Designing an antibody Fv against a Cellvibrionaceae DUF3144 protein

The starting design is an antibody Fv that sits against a mostly helical surface of its target, a DUF3144 domain-containing protein from Cellvibrionaceae. All structures and shifts in binding described here are a model's predictions, not laboratory observations.

Target: MTNRDEELFWNLVDQFIQQANTACEEIDPGVVSASLLNAAARFNAFVVATSSLDRKEYIEEMDSSLNYLTGRYREILRDNLEDYREHYKEYIRADEKE

Starting design: VH: QVQLQESGPGLVKPSETLSLTCTVSGFSVSKQSLHWVRQAPGKGLEWLGVIYSNGITNYNTPFTSRLTISVDTSKNQFSLKLSSVTAADTAVYYCAREFIFFFLHWGQGTLVTVSS VL: EIVLTQSPDFQSVTPKEKVTITCRASQSVFLELHWYQQKPDQSPKLLIKHVSDLASGIPSRFSGSGSGTDFTLTINSLEAEDAATYYCQQSLSEPWTFGQGTKLEIK

Predicted complex (target, then binder):
């Protein structure tokens, strides 16, 4: 899912972020962050399940699918945390109006 | 039990269309991402293309004008058509089932020779 | 398109020795690197998926490691039935690509 159409992928990412930003106008950002994590986990479980031939294959591949998905998320999160570290004043100064 | 089996003519004349069918048992062709991969004699593996569960196809760049991958749900088959073949298209052709970005099941392969 | 370069192209090996095959990607493929074994006149068989996850039914003497652009398939204590050609494959970006293959023979 990470590489089939890069423009479409980034457009979807931007749409999800826009929805999260809108929610933060009324909801605590920590709650919005937790909600995104739950949504991603639920949808990724759905993808693993619907990609599986049957329950037997789903069970056989469950641990490796978990390892793959959490590993990929860890790397993505690390990259984004590093980007904020390197550009902290730029990104946070721009948001100080709040 | 999952099986994929390629079938079709073993010999095709230059400039004609190579046509292969992959017959599938143990799952529905309409619910999986299905690929064609080939291997010229003594050479490595070459990805040809995919048909996704939603019917969308994507083909490797050299084949975009010659390759068609399609599904026949009623026969639980998917197929490959490669037009305007030359001797360079001589290869063993494999169908394969993808599970989350890797090839988990492969057919046995079928040799197609392009020759006058 | 992502080019995968395997090393070595060929290796003659004594049984029970450790074998290491490398795969280098022209750009980062994250976890989308997989290994297949192909014996003569057979279809490829999945060995390792997502860098290090051993496929069902594959002996534990096979292992995978690496990250980013540099990946390794290791066979600890080679068996005679391991004589085959080995391919790495990336699925980060279409077109999906394979390495050129590494052929292992028994001395």
């Amino acid at each position: 899912m990470t590489n089939r159409d890069e423009e479409l992928f980034w457009n979807l990412v931007d749409q999800f972020i826009q929805q999260a930003n809108t929610a933060c106008e009324e909801i605590d950002p920590g709650v919005v962050s937790a909600s995104l994590l739950n949504a991603a986990a639920r949808f990724n479980a759905f993808v693993v399940a619907t990609s599986s031939l049957d329950r037997k294959e789903y069970i056989e591949e469950m641990d490796s699918s978990l390892n793959y998905l959490t590993g990929r998320y860890r790397e993505i999160l690390r990259d984004n945390l590093e980007d904020y570290r390197e550009h902290y004043k730029e990104y946070i100064r721009a948001d100080e109006k709040e | 039990q999952v099986q994929l089996q390629e079938s079709g003519p073993g010999l095709v004349k230059p400039s004609e269309t190579l046509s292969l069918t992959c017959t599938v048992s143990g799952f529905s062709v309409s619910k999986q991402s299905l690929h064609w991969v080939r291997q010229a004699p003594g050479k490595g593996l070459e990805w040809l293309g995919v048909i996704y569960s939603n019917g969308i196809t994507n083909y490797n760049t050299p084949f975009t004008s010659r390759l068609t991958i399609s599904v026949d749900t009623s026969k639980n088959q998917f197929s490959l058509k490669l037009s305007s073949v030359t001797a360079a298209d001589t290869a063993v052709y494999y169908c394969a089932r993808e599970f989350i970005f890797f090839f988990l099941h492969w057919g046995q392969g079928t040799l197609v020779t392009v020759s006058s | 398109e992502i080019v995968l370069t395997q090393s070595p192209d060929f290796q003659s090996v004594t049984p029970k020795e450790k074998v290491t095959i490398t795969c280098r990607a022209s750009q980062s493929v994250f976890l989308e690197l997989h290994w297949y074994q192909q014996k003569p006149d057979q279809s490829p068989k999945l060995l390792i998926k997502h860098v290090s996850d051993l496929a069902s039914g594959i002996p534990s003497r096979f292992s995978g490691s690496g990250s980013g652009t540099d990946f390794t398939l290791t066979i600890n204590s080679l068996e005679a039935e391991d004589a085959a050609t080995y391919y790495c494959q990336q699925s980060l970006s279409e077109p999906w690509t394979f390495g050129q293959g590494t052929k292992l023979e028994i001395k």

Residues are numbered sequentially along each chain, not by an antibody scheme, and the binder's are marked heavy or light. Heavy V2, F27, Q32 and R97 gather around L53 in a target loop, while heavy F99 and I100 lie against target S51 and its surroundings. Heavy R97 and light K49 form salt bridges with target E57 and E61, respectively. Light L31, E32 and H50 meet target Y68, and heavy Y52, heavy F101 and light E94 reach the target's N-terminal residues. Each mutant is made from the current lead and compared with it.

1. What does light L92V, in CDR-L3, do? Predicted binding is about the same, so the starting design remains the current lead. Neither leucine nor the smaller valine keeps a steady hold on the target. Heavy Y52 and F101 stop packing against target R4 and M1, respectively, at no evident cost.

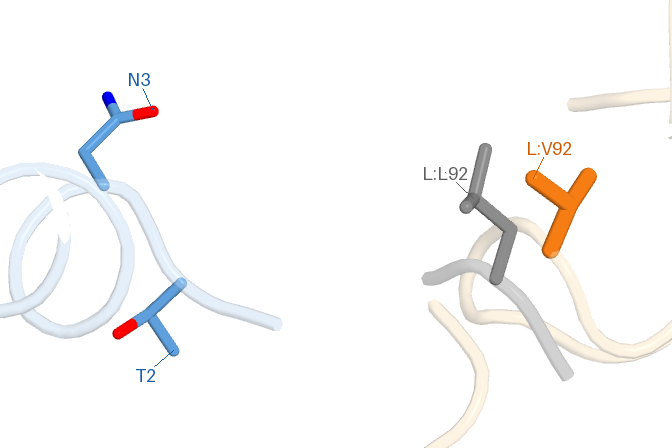
Light L92V near target T2 and N3, with the old side chain in gray, the new one in orange and the target's residues in blue. Each close-up shows one of several predicted models, with close polar atoms joined by dashes; the discussion ignores those that don't recur across predictions.

2. How do heavy Y52R in CDR-H2 and heavy R97E in CDR-H3 fare together? They bring a large predicted loss and are dropped. Heavy Y52 hydrogen-bonds to target R4, while heavy R97 bonds to the target's S51 backbone, rests on L53 and pairs with E57. The mutant cannot be placed reliably, so its contacts are unknown. Putting an acid opposite target E57 is a plausible cause, but the changes are not tested apart.

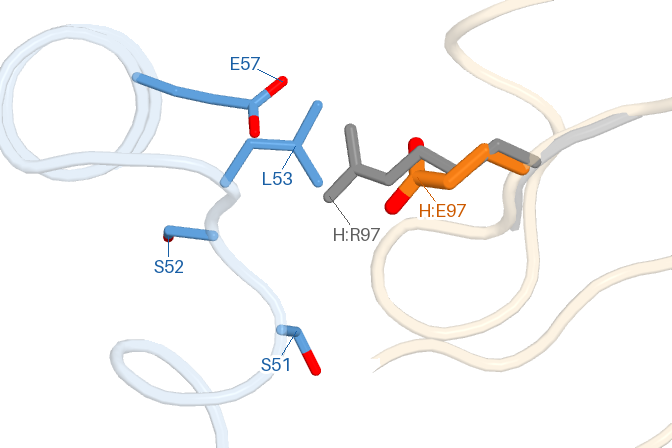
Heavy R97E with target S51, S52, L53 and E57.

3. What follows from heavy E98Y and F102H, both in CDR-H3? By the model, this mutant is far less likely to bind, and neither change is kept. The original residues only graze the target, heavy E98 at R4 and heavy F102 at E61, and no dependable pose emerges for the mutant. Such faint contacts do not explain the loss. One or both residues may help shape the loop.

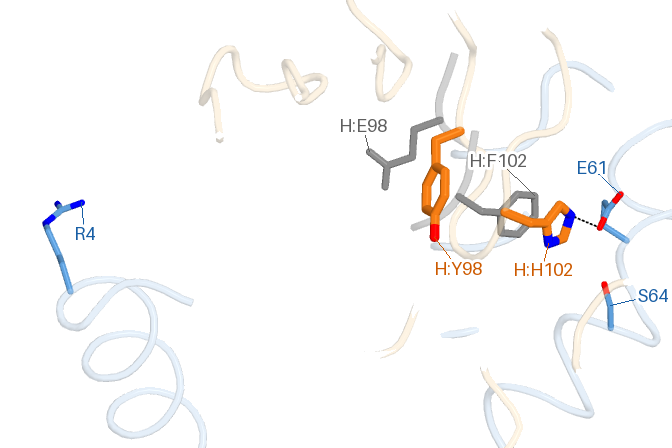
Heavy E98Y and F102H with target R4, E61 and S64.

4. What happens with light E32F, in CDR-L1? The modelled interaction gets much weaker, and the current lead stands. The glutamate lies against target Y68 and hydrogen-bonds to it. Phenylalanine is bulkier and cannot make that bond, which may account for the loss, although the mutant's position is too uncertain to tell.

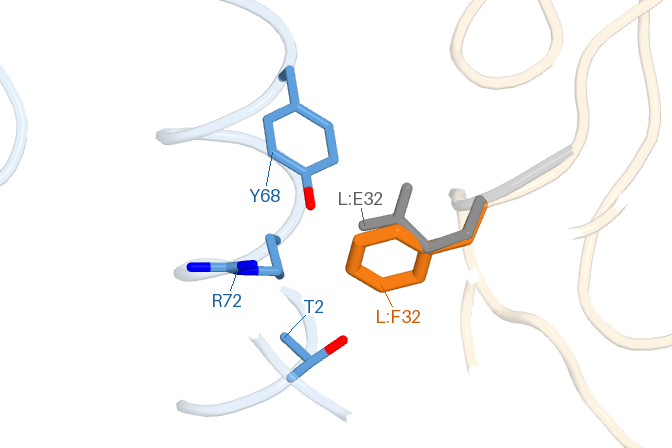
Light E32F, laid onto the earlier design's pose, with target T2, Y68 and R72.

5. What about light E32D in CDR-L1 together with light D53N in CDR-L2? The pair gives a predicted gain and becomes the current lead. The shorter acid at light 32 keeps the hydrogen bond and packing with target Y68 and adds a salt bridge to target R72. Light N53 rests on target S64 as the aspartate does, while heavy F101 leaves target M1. The new bridge may help, as may removing a negative charge near an acidic surface, but neither change can be credited alone.

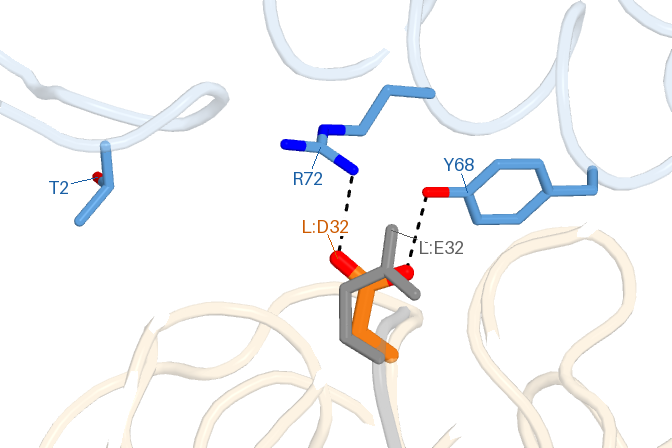
Light E32D with target T2, Y68 and R72.

6. How does the design respond to heavy N54H in CDR-H2 plus light H50L in CDR-L2? Predicted binding falls sharply, and both are discarded. Heavy 54 loses its hydrogen bond to target N3, while leucine at light 50 still meets target Y68 and adds S64. Nearby contacts shift: light F30 settles against target Y68, G71 and R72, heavy I100 leaves Y68, and light L31 leaves G71. Either the lost bond or the rearranged packing could be responsible.

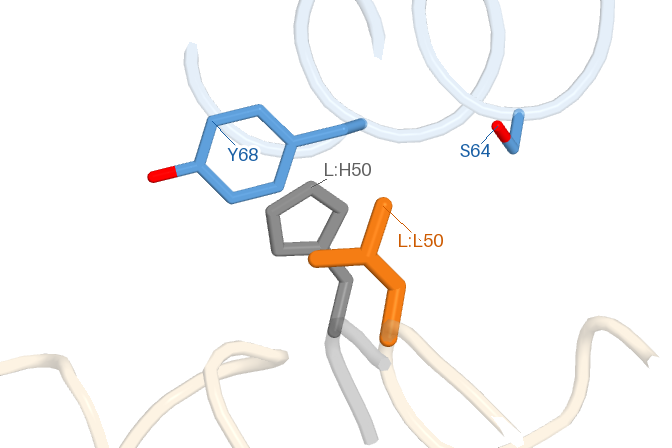
Light H50L with target S64 and Y68.

7. What is the effect of heavy L104K, in CDR-H3? The modelled interaction gets stronger, making this mutant the current lead. Leucine only brushes target E57 and E61, whereas lysine lies along E57 and forms salt bridges with E57, E60 and E61. A long, positive side chain appears well suited to this acidic patch. Hydrogen bonds also form from heavy Q32 to the target's S51 backbone and from light S56 to target E60, though light E94 comes close to the similarly charged target D5.

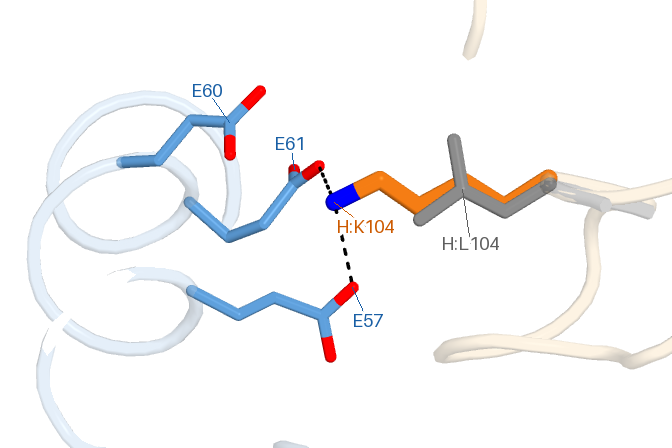
Heavy L104K with target E57, E60 and E61.

8. Where do heavy I100Y in CDR-H3 and light F30D in CDR-L1 take the design? The result is a predicted loss, so neither is carried forward. Heavy I100 touches target Y68, and tyrosine extends that contact to V47, V48 and L69. Light F30 leans on target E75, but aspartate finds no steady partner. The acid may be repelled by E75, or the larger ring may fit awkwardly despite touching more of the target.

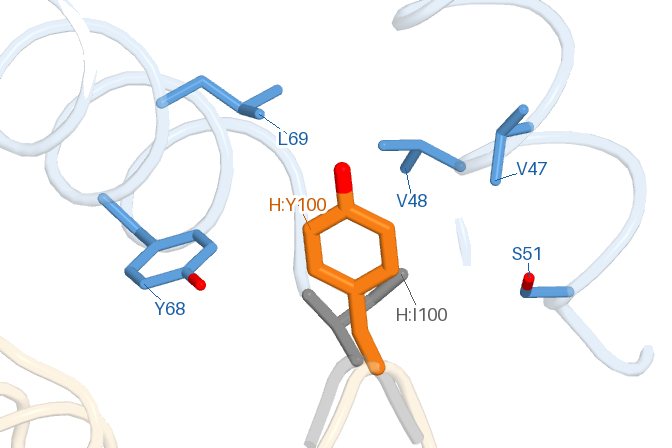
Heavy I100Y with target V47, V48, S51, Y68 and L69.

9. How does heavy F27V, in CDR-H1, compare? It is less likely to bind, by the model, and phenylalanine stays. Valine still reaches target L53, but heavy Q32 loses both its packing on L53 and its hydrogen bond to the target's S51 backbone. This suggests that the large ring also helps position its neighbor.

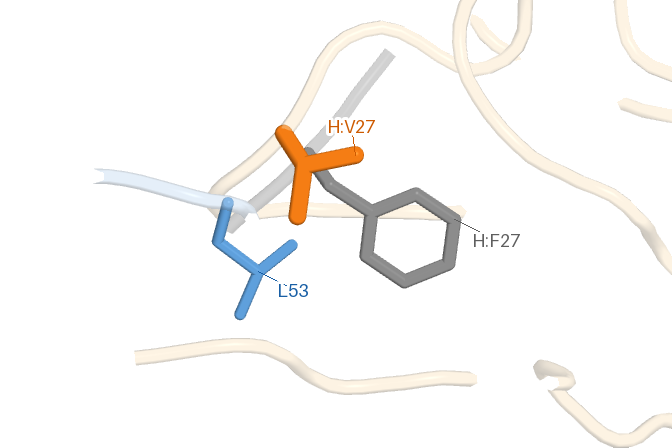
Heavy F27V with target L53.

10. What comes of light N53P, in CDR-L2? The modelled interaction is essentially unchanged, and the current lead keeps asparagine. Proline retains the packing against target S64 but gives up a hydrogen bond to target N67, so that bond seems dispensable.

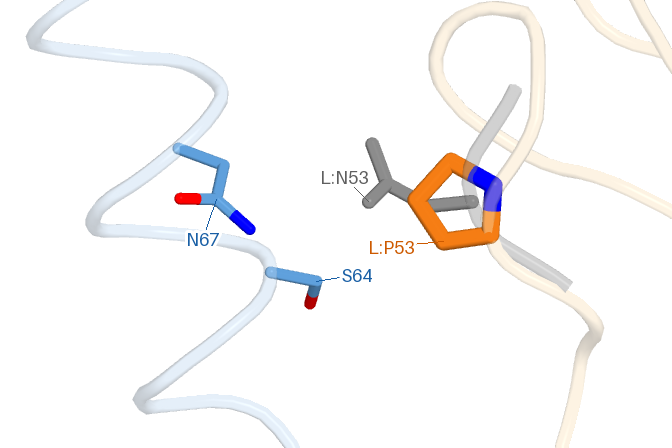
Light N53P with target S64 and N67.

11. What does heavy R97Y do in CDR-H3? It weakens the modelled interaction and is set aside. Tyrosine still rests on target L53 and hydrogen-bonds to E57, but the salt bridge is gone, as are the bonds from heavy 97 and Q32 to the target's S51 backbone. Heavy F99 and I100 gain packing on target E57 and S51, respectively, and light E94 moves clear of target D5. These benefits apparently cannot replace arginine's charge and the backbone bonds.

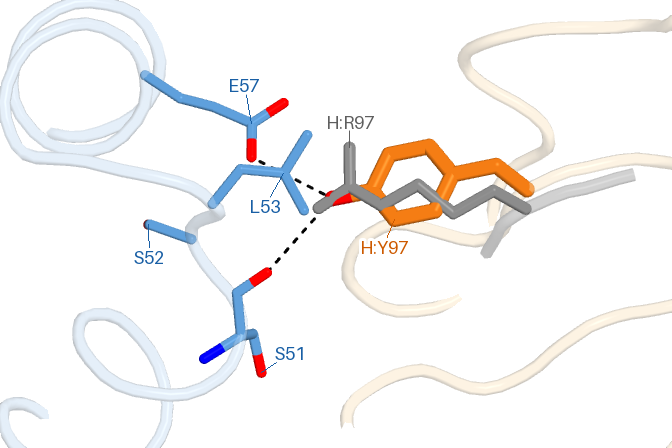
Heavy R97Y with target S51, S52, L53 and E57.

12. How does light E94L, in CDR-L3, turn out? There is no clear predicted gain or loss, and the change is not kept. Glutamate makes a backbone-to-backbone hydrogen bond with target M1 but sits near the negative target D5. Leucine has neither contact and lies against target R4. The effects may cancel, or all may be small.

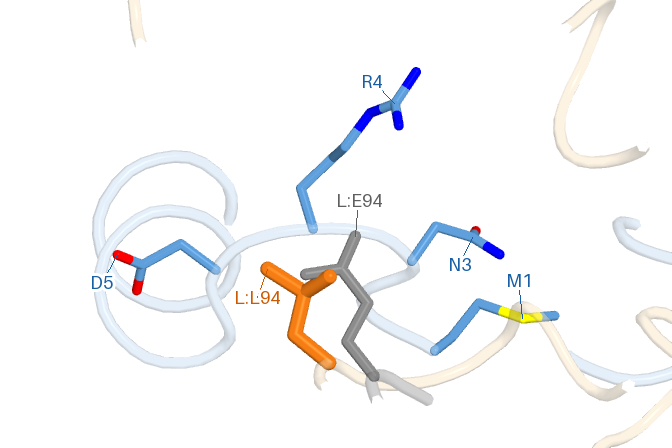
Light E94L with target M1, N3, R4 and D5.

13. What results from light F30S, in CDR-L1? By the model, the mutant is more likely to bind, and it becomes the current lead. Phenylalanine simply leans on target E75, whereas serine hydrogen-bonds to both R72 and E75 and fits against R72. Light L31 also gains contact with target R72. A small hydroxyl group probably suits this charged pair better than a hydrophobic ring does.

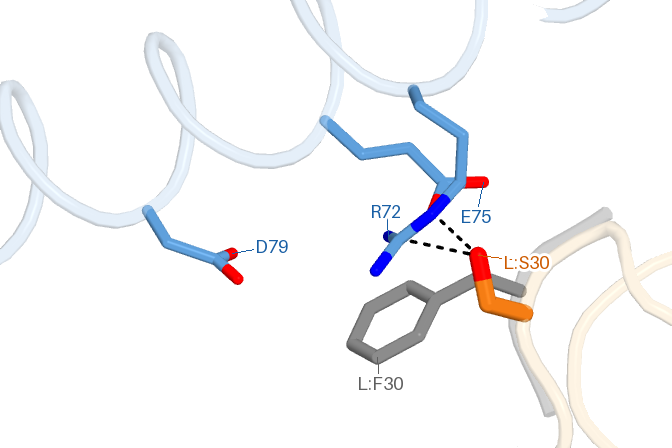
Light F30S with target R72, E75 and D79.

14. What does light E94L do now that light S30 is in place? Predicted binding again holds level, and glutamate stays. In this current lead, light E94 has no steady target partner, and leucine only skims target M1, N3 and D5. The position appears to contribute little.

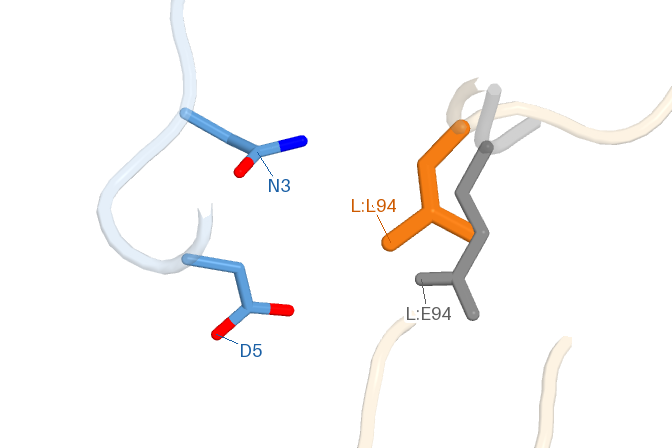
Light E94L with target N3 and D5.

15. How does heavy I56N, in CDR-H2, fare? The model finds it about as likely to bind, so the current lead is unchanged. Neither side chain keeps contact with the target, which probably explains why exchanging a hydrophobic residue for a polar one matters so little.

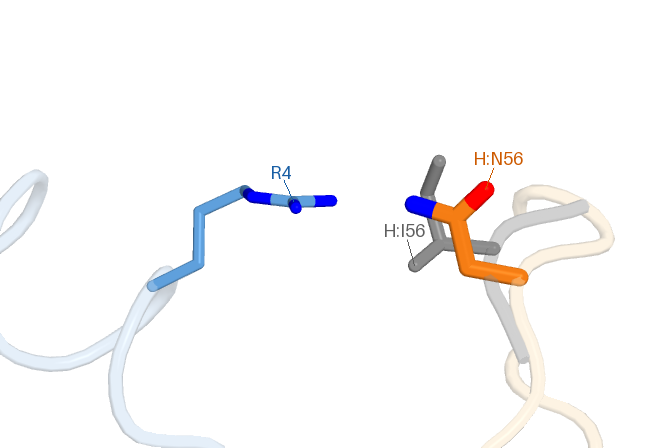
Heavy I56N with target R4.

16. What about heavy N58Y, in the same loop? The modelled interaction stays much the same, and the change is left out. Asparagine has no lasting target contact, while tyrosine reaches target T2. This extra packing at the target's N-terminus brings no evident benefit.

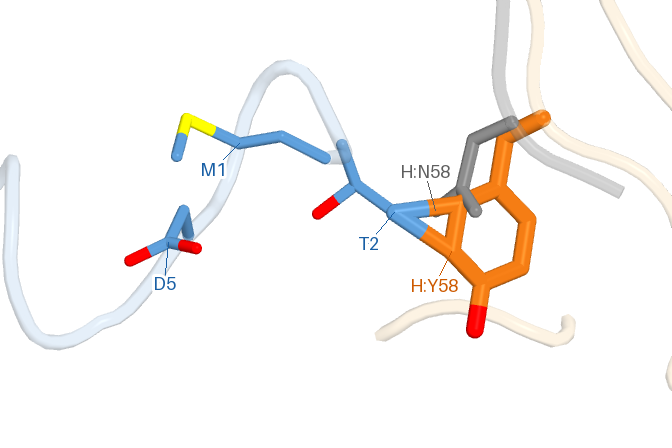
Heavy N58Y with target M1, T2 and D5.

17. What happens with heavy F99N, in CDR-H3? A predicted loss follows, and phenylalanine is retained. Its ring lies across target S51, S52 and E61, whereas asparagine scarcely reaches S51, E57 and E61. The smaller, polar side chain probably leaves this surface poorly covered.

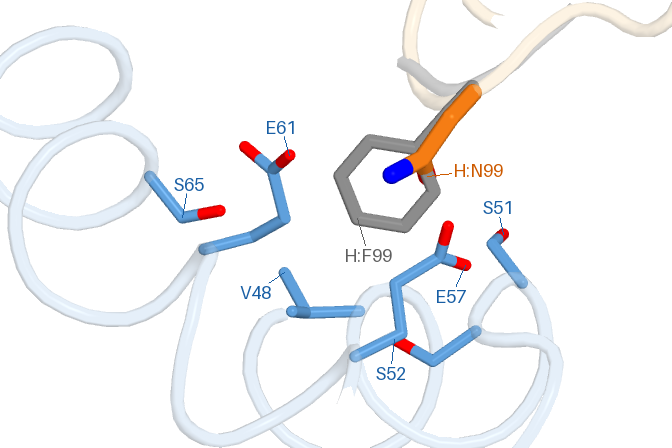
Heavy F99N with target V48, S51, S52, E57, E61 and S65.

The best design overall is mutant 13, which carries heavy L104K and light F30S, E32D and D53N. By the model, it is far more likely to bind than the starting design, and its interface is predicted with confidence.

Final design: VH: QVQLQESGPGLVKPSETLSLTCTVSGFSVSKQSLHWVRQAPGKGLEWLGVIYSNGITNYNTPFTSRLTISVDTSKNQFSLKLSSVTAADTAVYYCAREFIFFFKHWGQGTLVTVSS VL: EIVLTQSPDFQSVTPKEKVTITCRASQSVSLDLHWYQQKPDQSPKLLIKHVSNLASGIPSRFSGSGSGTDFTLTINSLEAEDAATYYCQQSLSEPWTFGQGTKLEIK

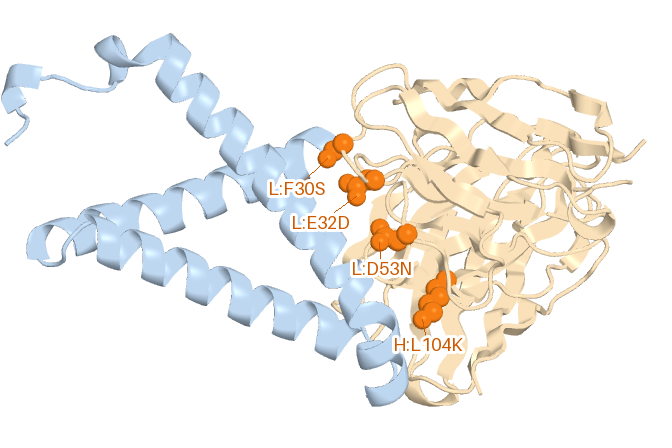
The whole final complex, with the target in pale blue, the binder in pale orange and the side chains that differ from the start as orange spheres.

The predictions favor positive side chains facing the target's acidic E57, E60 and E61, supplied here by heavy R97, heavy K104 and light K49. Around target S51 to L53, they favor aromatic packing from heavy F27 and F99, with heavy Q32 and R97 bonding to the S51 backbone. Target Y68 is enclosed by heavy I100 and F101 and light L31, D32 and H50. A short acid that can hydrogen-bond appears to suit light 32, although its predicted gain comes jointly with light D53N and its salt bridge to target R72 is absent from the final interface. Opposite target R72 and E75, a small hydrogen-bonding residue is preferred at light 30.

The predictions argue against removing the positive charge at heavy 97, shrinking the rings at heavy 27 or 99, or placing a hydrophobic ring at light 32. They also disfavor heavy E98Y with F102H, heavy N54H with light H50L, and heavy I100Y with light F30D, though only as pairs. Single changes facing the target's N-terminus make little predicted difference, so the model favors matching charge and hydrogen bonds along the helical face while preserving the packing around target L53 and Y68.